Shaping a nanobody against a YdeI/OmpD-associated protein

The target is a bacterial protein annotated as bacteriocin-protection, YdeI or OmpD-associated: MSKKVTFDAVIIQHGNMNAGYVKFPYDVQELYGVKGQVKVKALIDGKVTYRGSLAKMATPFHVLGITQAIRKELGKELGDTIHIVLEQDKEPREVILPQEVIALFSKHPKAKAFFDKLSYTDRKEYIVWITSAKREETKQNRLNLLIEKLENGRKLNDK

The starting binder is a nanobody, numbered sequentially along its chain: EVQLVESGGGLVQAGGSLRLSCAASGSISGLFAMGWYRQAPGKQRVVVASILGDGTTEYSNSVKGRFTISRDNAKNTVYLQMNSLKPEDTAVYYCWLLDLEFEQYWGQGTQVTVSS

Backbone model:
């Protein structure tokens, strides 16, 4: 289980902009073993689920953005206090596969197995490459290349 | 979507200077912060300097007094002036942008190598 933390925080206005954040009151390296960005899932005021990141600037603390959309959903404003239950979000983001890719993977399980091991970014690059084809002939060529590249253990832009 | 393009890296002798540039392009939902991270071989990527949308700057202790971050407000371009470079500054330097929706964007990185 990832370490879950609970704290209250004031939504701090970013300069004069309609943008807000809270200071994260724990040392992220001590808590999660990471020096940089940490993906998190938060439950705010017991009712609003938010998936985002703890961001670090060149300051001694990480911040969690409390966007205008989240503030609206909460019925809260800049300067208000919110209650946060937060844990590291280890769930990988999903890439929505077009039906033709799903069908192709059912026929090529080795390619699917390798694709499933790729990072979210690498999977998304393949899918965007497929869906960006304007001509059907180009799309079919890319679908064939997708299988060839994946069966050879390659990312889209590997040399 | 946002693209970040770094330039200005290279090989320099200790005591020298380099100026990194990072241009942001694409649909930006407003700027919370831009900055620079670096990653030395075998190490985690760590923050070096940041500049907030209001112009406030922050620096890691290891570069404070030697590096200066600045921004061209009209161009969504951030610069890192690196003076008095040391071999321990050798790393890949990554441009970083945080928009007002708290989406993070990274550049591809530019190598800085400081020889003694």
């Amino acid at each position: 289980m990832s370490k879950k933390v609970t704290f209250d925080a004031v939504i701090i206005q970013h300069g004069n902009m309609n943008a807000g954040y809270v200071k994260f009151p724990y040392d992220v390296q001590e808590l999660y073993g990471v020096k940089g960005q940490v993906k998190v899932k938060a439950l705010i005021d017991g009712k609003v689920t938010y998936r985002g990141s703890l961001a670090k600037m060149a300051t001694p603390f990480h911040v969690l953005g409390i966007t205008q959309a989240i503030r609206k959903e909460l019925g809260k404003e800049l300067g208000d206090t919110i209650h946060i239950v937060l844990e590291q979000d280890k769930e990988p983001r999903e890439v929505i596969l077009p039906q033709e890719v799903i069908a192709l993977f059912s026929k090529h399980p080795k390619a699917k197995a390798f694709f499933d091991k790729l990072s979210y970014t690498d999977r998304k690059e393949y899918i965007v490459w497929i869906t960006s084809a304007k001509r059907e002939e180009t799309k079919q060529n890319r679908l064939n290349l997708l299988i060839e590249k994946l069966e050879n253990g390659r990312k889209l832009n590997d040399k | 979507e946002v693209q970040l393009v770094e330039s200005g890296g290279g090989l320099v002798q200790a005591g020298g200077s380099l100026r990194l540039s990072c241009a942001a392009s694409g649909s930006i939902s407003g700027l919370f912060a831009m900055g620079w991270y670096r990653q030395a071989p075998g190490k985690q990527r760590v923050v070096v300097a940041s500049i907030l949308g209001d112009g406030t700057t922050e620096y890691s202790n290891s570069v404070k007094g030697r590096f200066t971050i600045s921004r061209d407000n009209a161009k969504n371009t951030v610069y890192l002036q690196m003076n008095s470079l040391k071999p321990e500054d050798t790393a890949v330097y990554y441009c970083w942008l945080l928009d007002l929706e708290f989406e993070q964007y990274w550049g591809q990185g530019t190598q800085v190598t400081v020889s003694s």

All structures and effects described here are computed rather than measured, and may not reflect real binding.

The first step changes the binder's leucine 100 to valine, phenylalanine 102 to isoleucine and glutamine 104 to tyrosine, all in CDR3. Predicted affinity goes down. In the starting design, Leu100 rests against the target's Met17 and Ala19, Phe102 lies on its Tyr21 and Gly65, and Gln104 hydrogen-bonds to its Gln37. The variant has no reliable pose, but shrinking hydrophobic side chains while replacing a hydrogen-bonding amide plausibly spoils the fit. The starting sequence remains the working design.

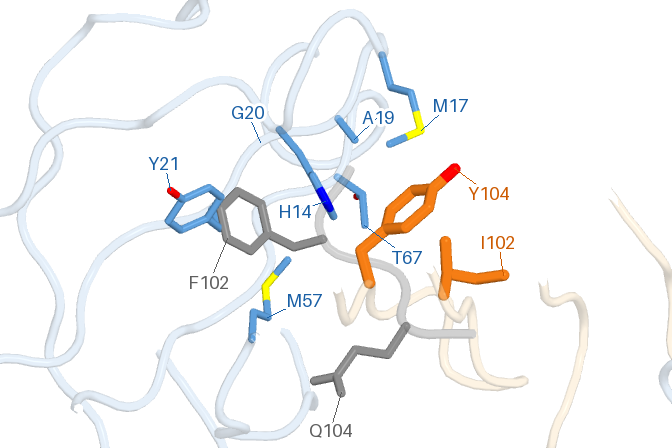
Glutamine 104 to tyrosine and phenylalanine 102 to isoleucine near the target's Ala19, Gly20 and Tyr21, with old side chains gray, new ones orange and target residues blue. Throughout, dashed lines are the polar contacts of just the one model drawn; the text follows the consensus of the predictions, so the two can differ.

Next come alanine 33 to threonine in CDR1 and tyrosine 59 to glutamate in CDR2. Binding is predicted to drop. Ala33 sits against the target's Met57, while Tyr59 only grazes its Ala58. A branched, polar threonine may crowd the methionine, though the variant cannot be placed well enough to tell.

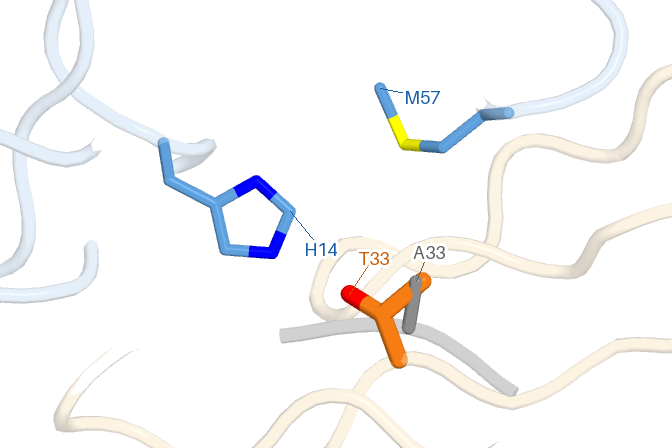
Alanine 33 to threonine, overlaid on the earlier pose, with the target's His14 and Met57.

Changing aspartate 54 to glycine in CDR2 and leucine 98 to valine in CDR3 gives better predicted binding. Neither new residue holds a steady contact, and of the old ones only Leu98 brushes the target, at Ala55. Elsewhere, the binder's Phe102 gains contact with the target's Ala55, Val63 and Leu64, while Ala33 leaves Met57 and Leu100 leaves Ala19. The benefit may therefore be indirect, through how the loops settle. Both mutations enter the working design.

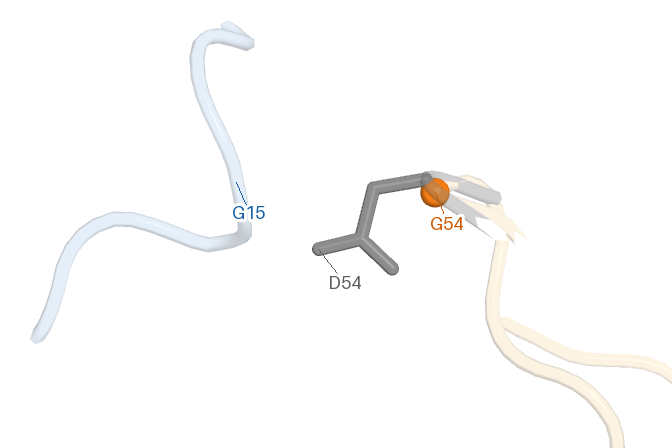
Aspartate 54 to glycine, with the target's Gly15.

The modeled complex suggests that leucine 52 to valine in CDR2, together with phenylalanine 102 to proline, greatly loosens binding relative to the working design. Leu52 lies against the target's His14 and Met57, which the shorter valine may struggle to reach. Proline removes the ring spanning the target's Ala55, Val63, Leu64 and Gly65, and constrains the CDR3 backbone. No dependable pose emerges to separate these effects.

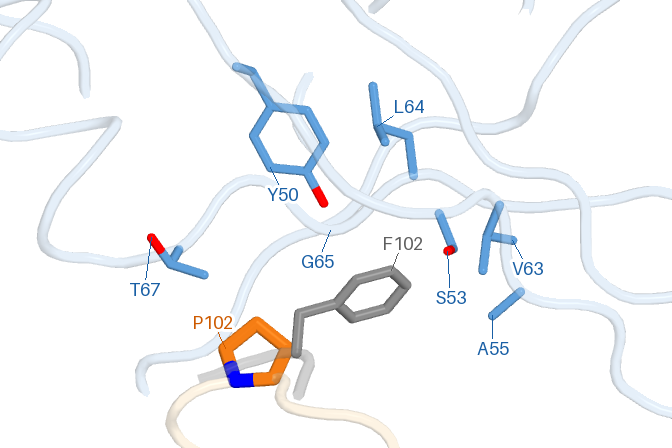
Phenylalanine 102 to proline, overlaid on the earlier pose, with the target's Ala55, Val63, Leu64 and Gly65.

Under serine 50 to alanine and leucine 52 to isoleucine, both in CDR2, expected affinity falls steeply. Ser50 touches the target's Met57 and hydrogen-bonds to the backbone of its Ala58, and alanine has no hydroxyl to offer. Isoleucine keeps leucine's size but branches nearer the backbone, which may fit His14 and Met57 less well. The variant's own placement is uncertain.

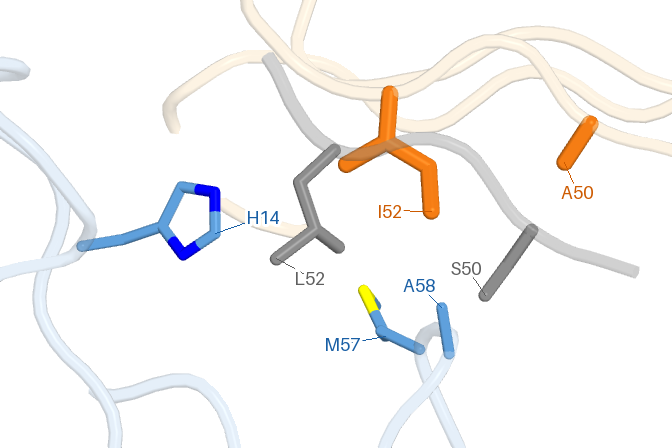
Leucine 52 to isoleucine and serine 50 to alanine, with the target's His14, Met57 and Ala58.

With leucine 31 to phenylalanine in CDR1 and serine 50 to isoleucine, the modeled association seems to deteriorate sharply, leaving no convincing pose. Leu31 only skims the target's Met17, whereas Ser50 sits directly against Met57 and Ala58. Both a smaller and a larger nonpolar replacement for the serine have now accompanied large losses. This suggests that its hydroxyl matters, although neither was tried alone.

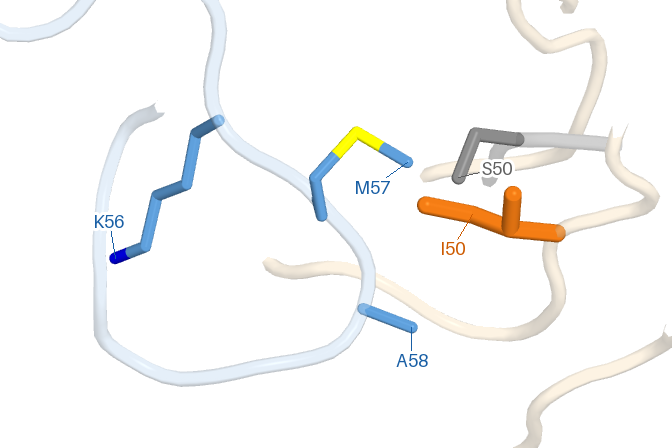
Serine 50 to isoleucine, with the target's Lys56, Met57 and Ala58.

The following step changes leucine 52 to lysine and phenylalanine 102 to tyrosine. Predicted affinity is far lower, and the pose is unresolved. Lysine would bring a charge against the target's His14 and Met57, where leucine offers a nonpolar surface. Tyrosine keeps the ring at 102 but adds a hydroxyl that may lack room or a partner near the target's Val63, Leu64 and Gly65.

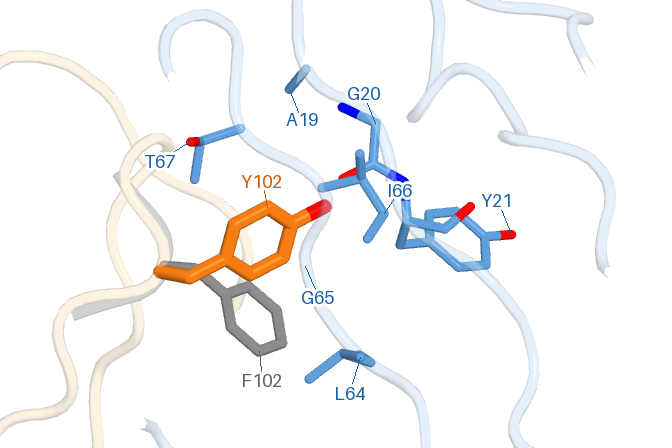
Phenylalanine 102 to tyrosine, overlaid on the earlier pose, with the target's Tyr21, Leu64 and Gly65.

Given phenylalanine 32 to leucine in CDR1 and tryptophan 96 to leucine in CDR3, computed binding drops heavily. Both original rings touch the target's Met57. Phe32 also meets its Tyr21 and His14, hydrogen-bonding to the latter through the backbone. Aromatic faces pair well with methionine's polarizable sulfur, and leucines probably cover it less fully, though no trustworthy pose confirms this.

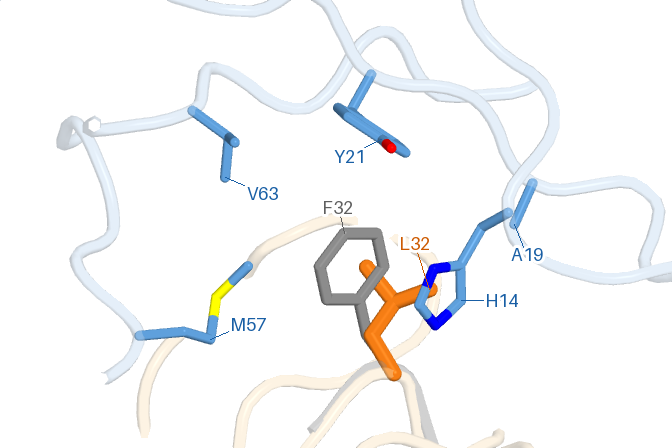
Phenylalanine 32 to leucine, overlaid on the earlier pose, with the target's His14, Tyr21 and Met57.

Evaluating phenylalanine 32 to threonine with glycine 53 to serine in CDR2 suggests much poorer binding, and the model cannot settle on a placement. Threonine is probably too short to bridge the target's His14, Tyr21 and Met57 as the phenyl ring does. Gly53 lies at the fringe of His14 and Met17, where even a small side chain could disturb the loop.

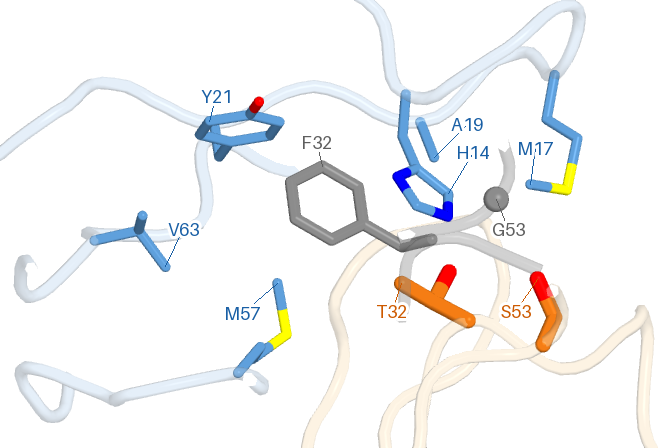
Phenylalanine 32 to threonine and glycine 53 to serine, with the target's His14, Met17, Tyr21 and Met57.

The next step combines phenylalanine 32 to tyrosine, leucine 52 to phenylalanine and tyrosine 59 to glutamate. The modeled complex suggests much looser binding. Tyr32 keeps contact with the target's His14 and Met57 and gains Met17 and Ala19, but loses Tyr21 and the backbone hydrogen bond. Phe52 still meets His14 and Met57, and Glu59 stays marginal. Elsewhere, the binder's Trp96 gains Ala55, Phe102 leaves Ala55 and Val63, and Ser50 loses its bond to Ala58. The larger side chains may displace the binder enough to break these interactions.

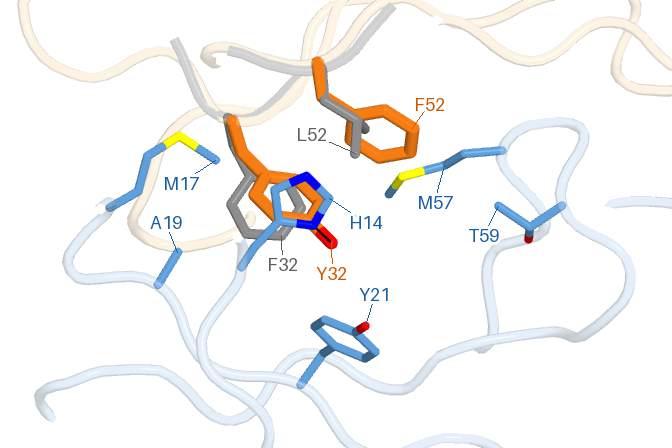
Phenylalanine 32 to tyrosine and leucine 52 to phenylalanine, with the old binder overlaid on the new pose, beside the target's His14, Met17, Tyr21 and Met57.

Under leucine 100 to tyrosine and phenylalanine 102 to serine, predicted affinity goes down a long way, with no credible pose. Leu100 leans on the target's Met17, where tyrosine may be too bulky. Serine can replace little of the nonpolar surface that Phe102 lays across the target's Ala55, Val63, Leu64 and Gly65.

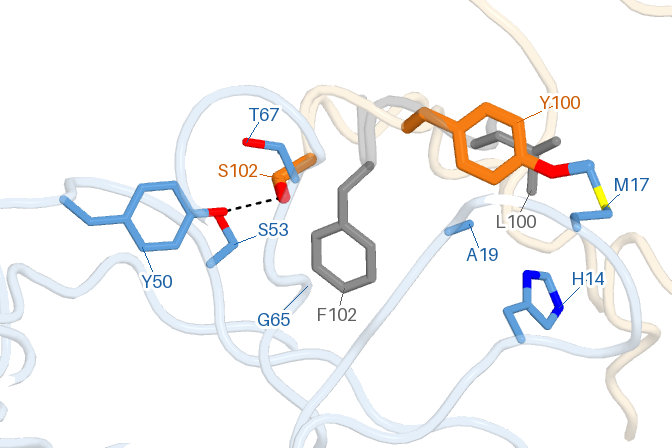
Phenylalanine 102 to serine and leucine 100 to tyrosine, with the target's Met17, Ala19 and Gly65.

With leucine 52 to tyrosine, glycine 54 back to aspartate and glutamate 58 to serine, all in CDR2, the modeled association seems to improve. Tyr52 retains the target's His14 and Met57, and Asp54 now reaches its Met17. Ser58 gives up glutamate's contact with Thr59 but hydrogen-bonds to the backbone of Ala58. The binder's Ala33 regains Met57, Phe32 gains Ala19 while losing its hydrogen bond to His14, and Phe102 trades Ala55 and Val63 for Gly20. Since phenylalanine at 52 accompanied a loss, a ring alone is unlikely to explain the gain. All three mutations join the working design.

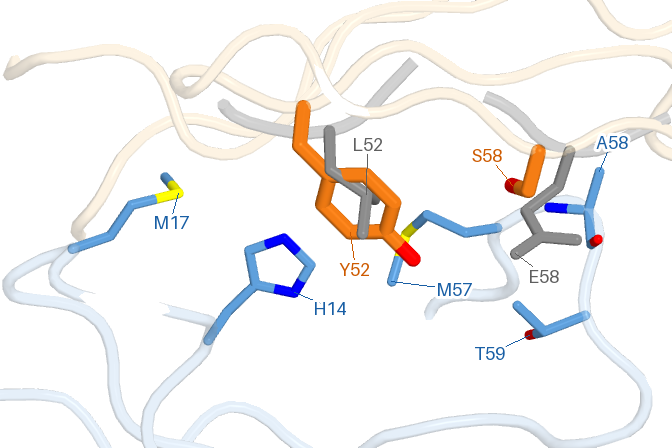
Leucine 52 to tyrosine and glutamate 58 to serine, with the target's His14, Met57, Ala58 and Thr59.

Then come serine 58 to valine and, in CDR3, glutamate 101 to serine. Predicted affinity goes up. Val58 gives up the serine's hydrogen bond but touches both Ala58 and Thr59 of the target, whose methyl groups suit a small hydrophobic partner. Position 101 stays at the edge of the target's Thr67, so contacts reveal little about its share. Both mutations are carried forward.

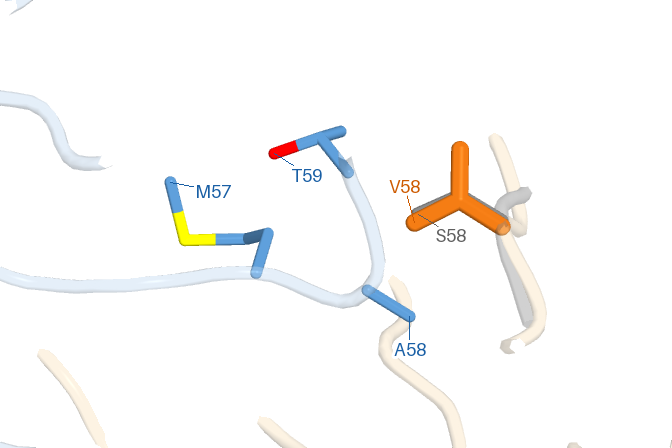
Serine 58 to valine, with the target's Met57, Ala58 and Thr59.

Given serine 101 to tyrosine, phenylalanine 102 to histidine and glutamine 104 to isoleucine, expected binding drops sharply and the pose becomes doubtful. Ser101 scarcely meets the target. Phe102 by now lies over the target's Gly20, Tyr21 and Gly65, where glycines leave a flat surface that may favor phenylalanine over the smaller, more polar histidine. Gln104 touches Ala55 and hydrogen-bonds to the backbone of Leu54, which an isoleucine side chain cannot do.

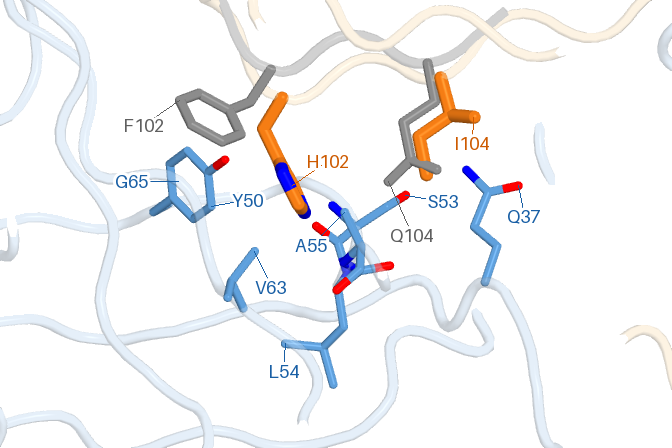
Phenylalanine 102 to histidine and glutamine 104 to isoleucine, overlaid on the earlier pose, with the target's Leu54, Ala55 and Gly65.

Evaluating leucine 31 to isoleucine, tyrosine 52 to phenylalanine and phenylalanine 102 to methionine suggests far poorer binding, without a firm placement. Leu31 is peripheral, beside the target's Met17. Position 52 loses only a hydroxyl near His14 and Met57. Methionine keeps 102 hydrophobic but lacks a rigid, flat face for Gly20, Tyr21 and Gly65, so greasiness alone may not suffice there.

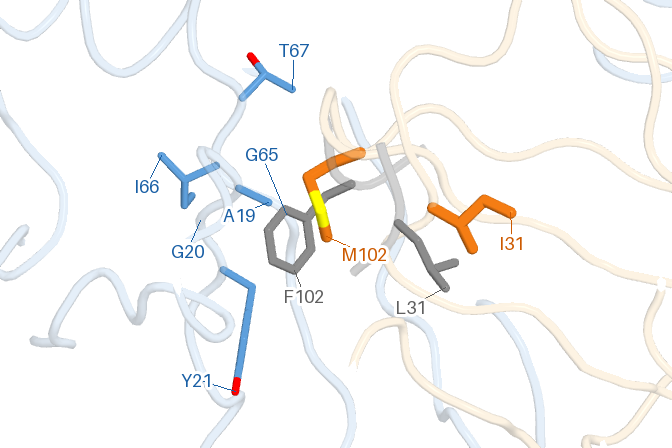
Phenylalanine 102 to methionine and leucine 31 to isoleucine, with the target's Gly20, Tyr21 and Gly65.

The modeled complex suggests that returning tyrosine 52 to leucine and serine 101 to glutamate greatly loosens binding and leaves the pose undetermined. The mutations remove the ring against the target's His14 and Met57 and restore a charge near its Thr67. Both residues served in earlier working designs, so their effect probably depends on neighbors such as Val58. The known contacts do not explain so large a loss.

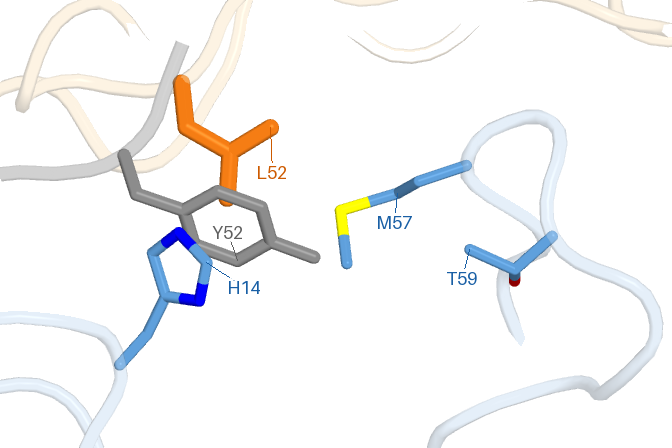
Tyrosine 52 to leucine, with the target's His14, Met57 and Thr59.

The best design overall carries Tyr52, Val58, Val98 and Ser101, with position 54 back at its original aspartate. Its predicted binding is far better than the starting design's, and its interface is modeled with moderate confidence. Its sequence is: EVQLVESGGGLVQAGGSLRLSCAASGSISGLFAMGWYRQAPGKQRVVVASIYGDGTTVYSNSVKGRFTISRDNAKNTVYLQMNSLKPEDTAVYYCWLVDLSFEQYWGQGTQVTVSS

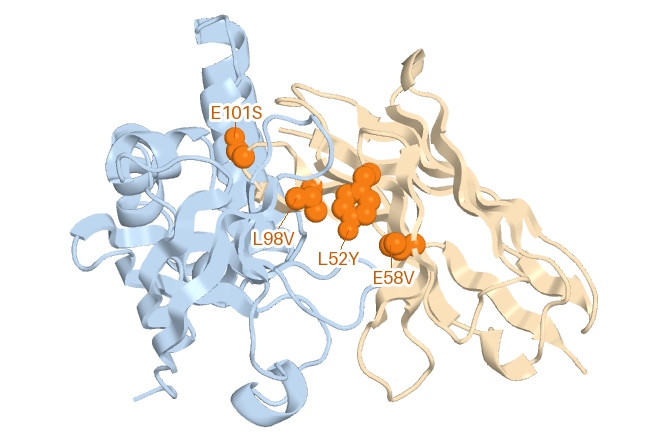
The final complex, with the target pale blue, the binder pale orange and side chains that differ from the start as orange spheres.

The predictions favor a binder that surrounds the target's Met57 with aromatic side chains at 32, 52 and 96 and small ones at 33 and 50. Phe32 also covers the target's Ala19 and Tyr21. Tyr52 meets its His14, supported by Asp54, which hydrogen-bonds to that histidine and touches Met17. In CDR3, phenylalanine is favored at 102, over the target's Gly20, Tyr21 and Gly65, with Leu100 beside Ala19. A compact hydrophobic residue at 58 suits the target's Ala58 and Thr59.

The favored polar contacts mostly address the target's backbone: Ser50 to Ala58, Gln104 to Leu54, and the framework residues Tyr37 and Gln44 to Lys56 and Lys35. The framework's Val46 adds contact with Lys35, and Val47 with Met57 and Ala58, though no framework position was varied.

The predictions disfavor replacing Phe32 or Phe102, even with tyrosine, removing the hydroxyl at 50, or putting a beta-branched or positively charged residue at 52. Because every step changes several residues together, these preferences are inferences from combinations.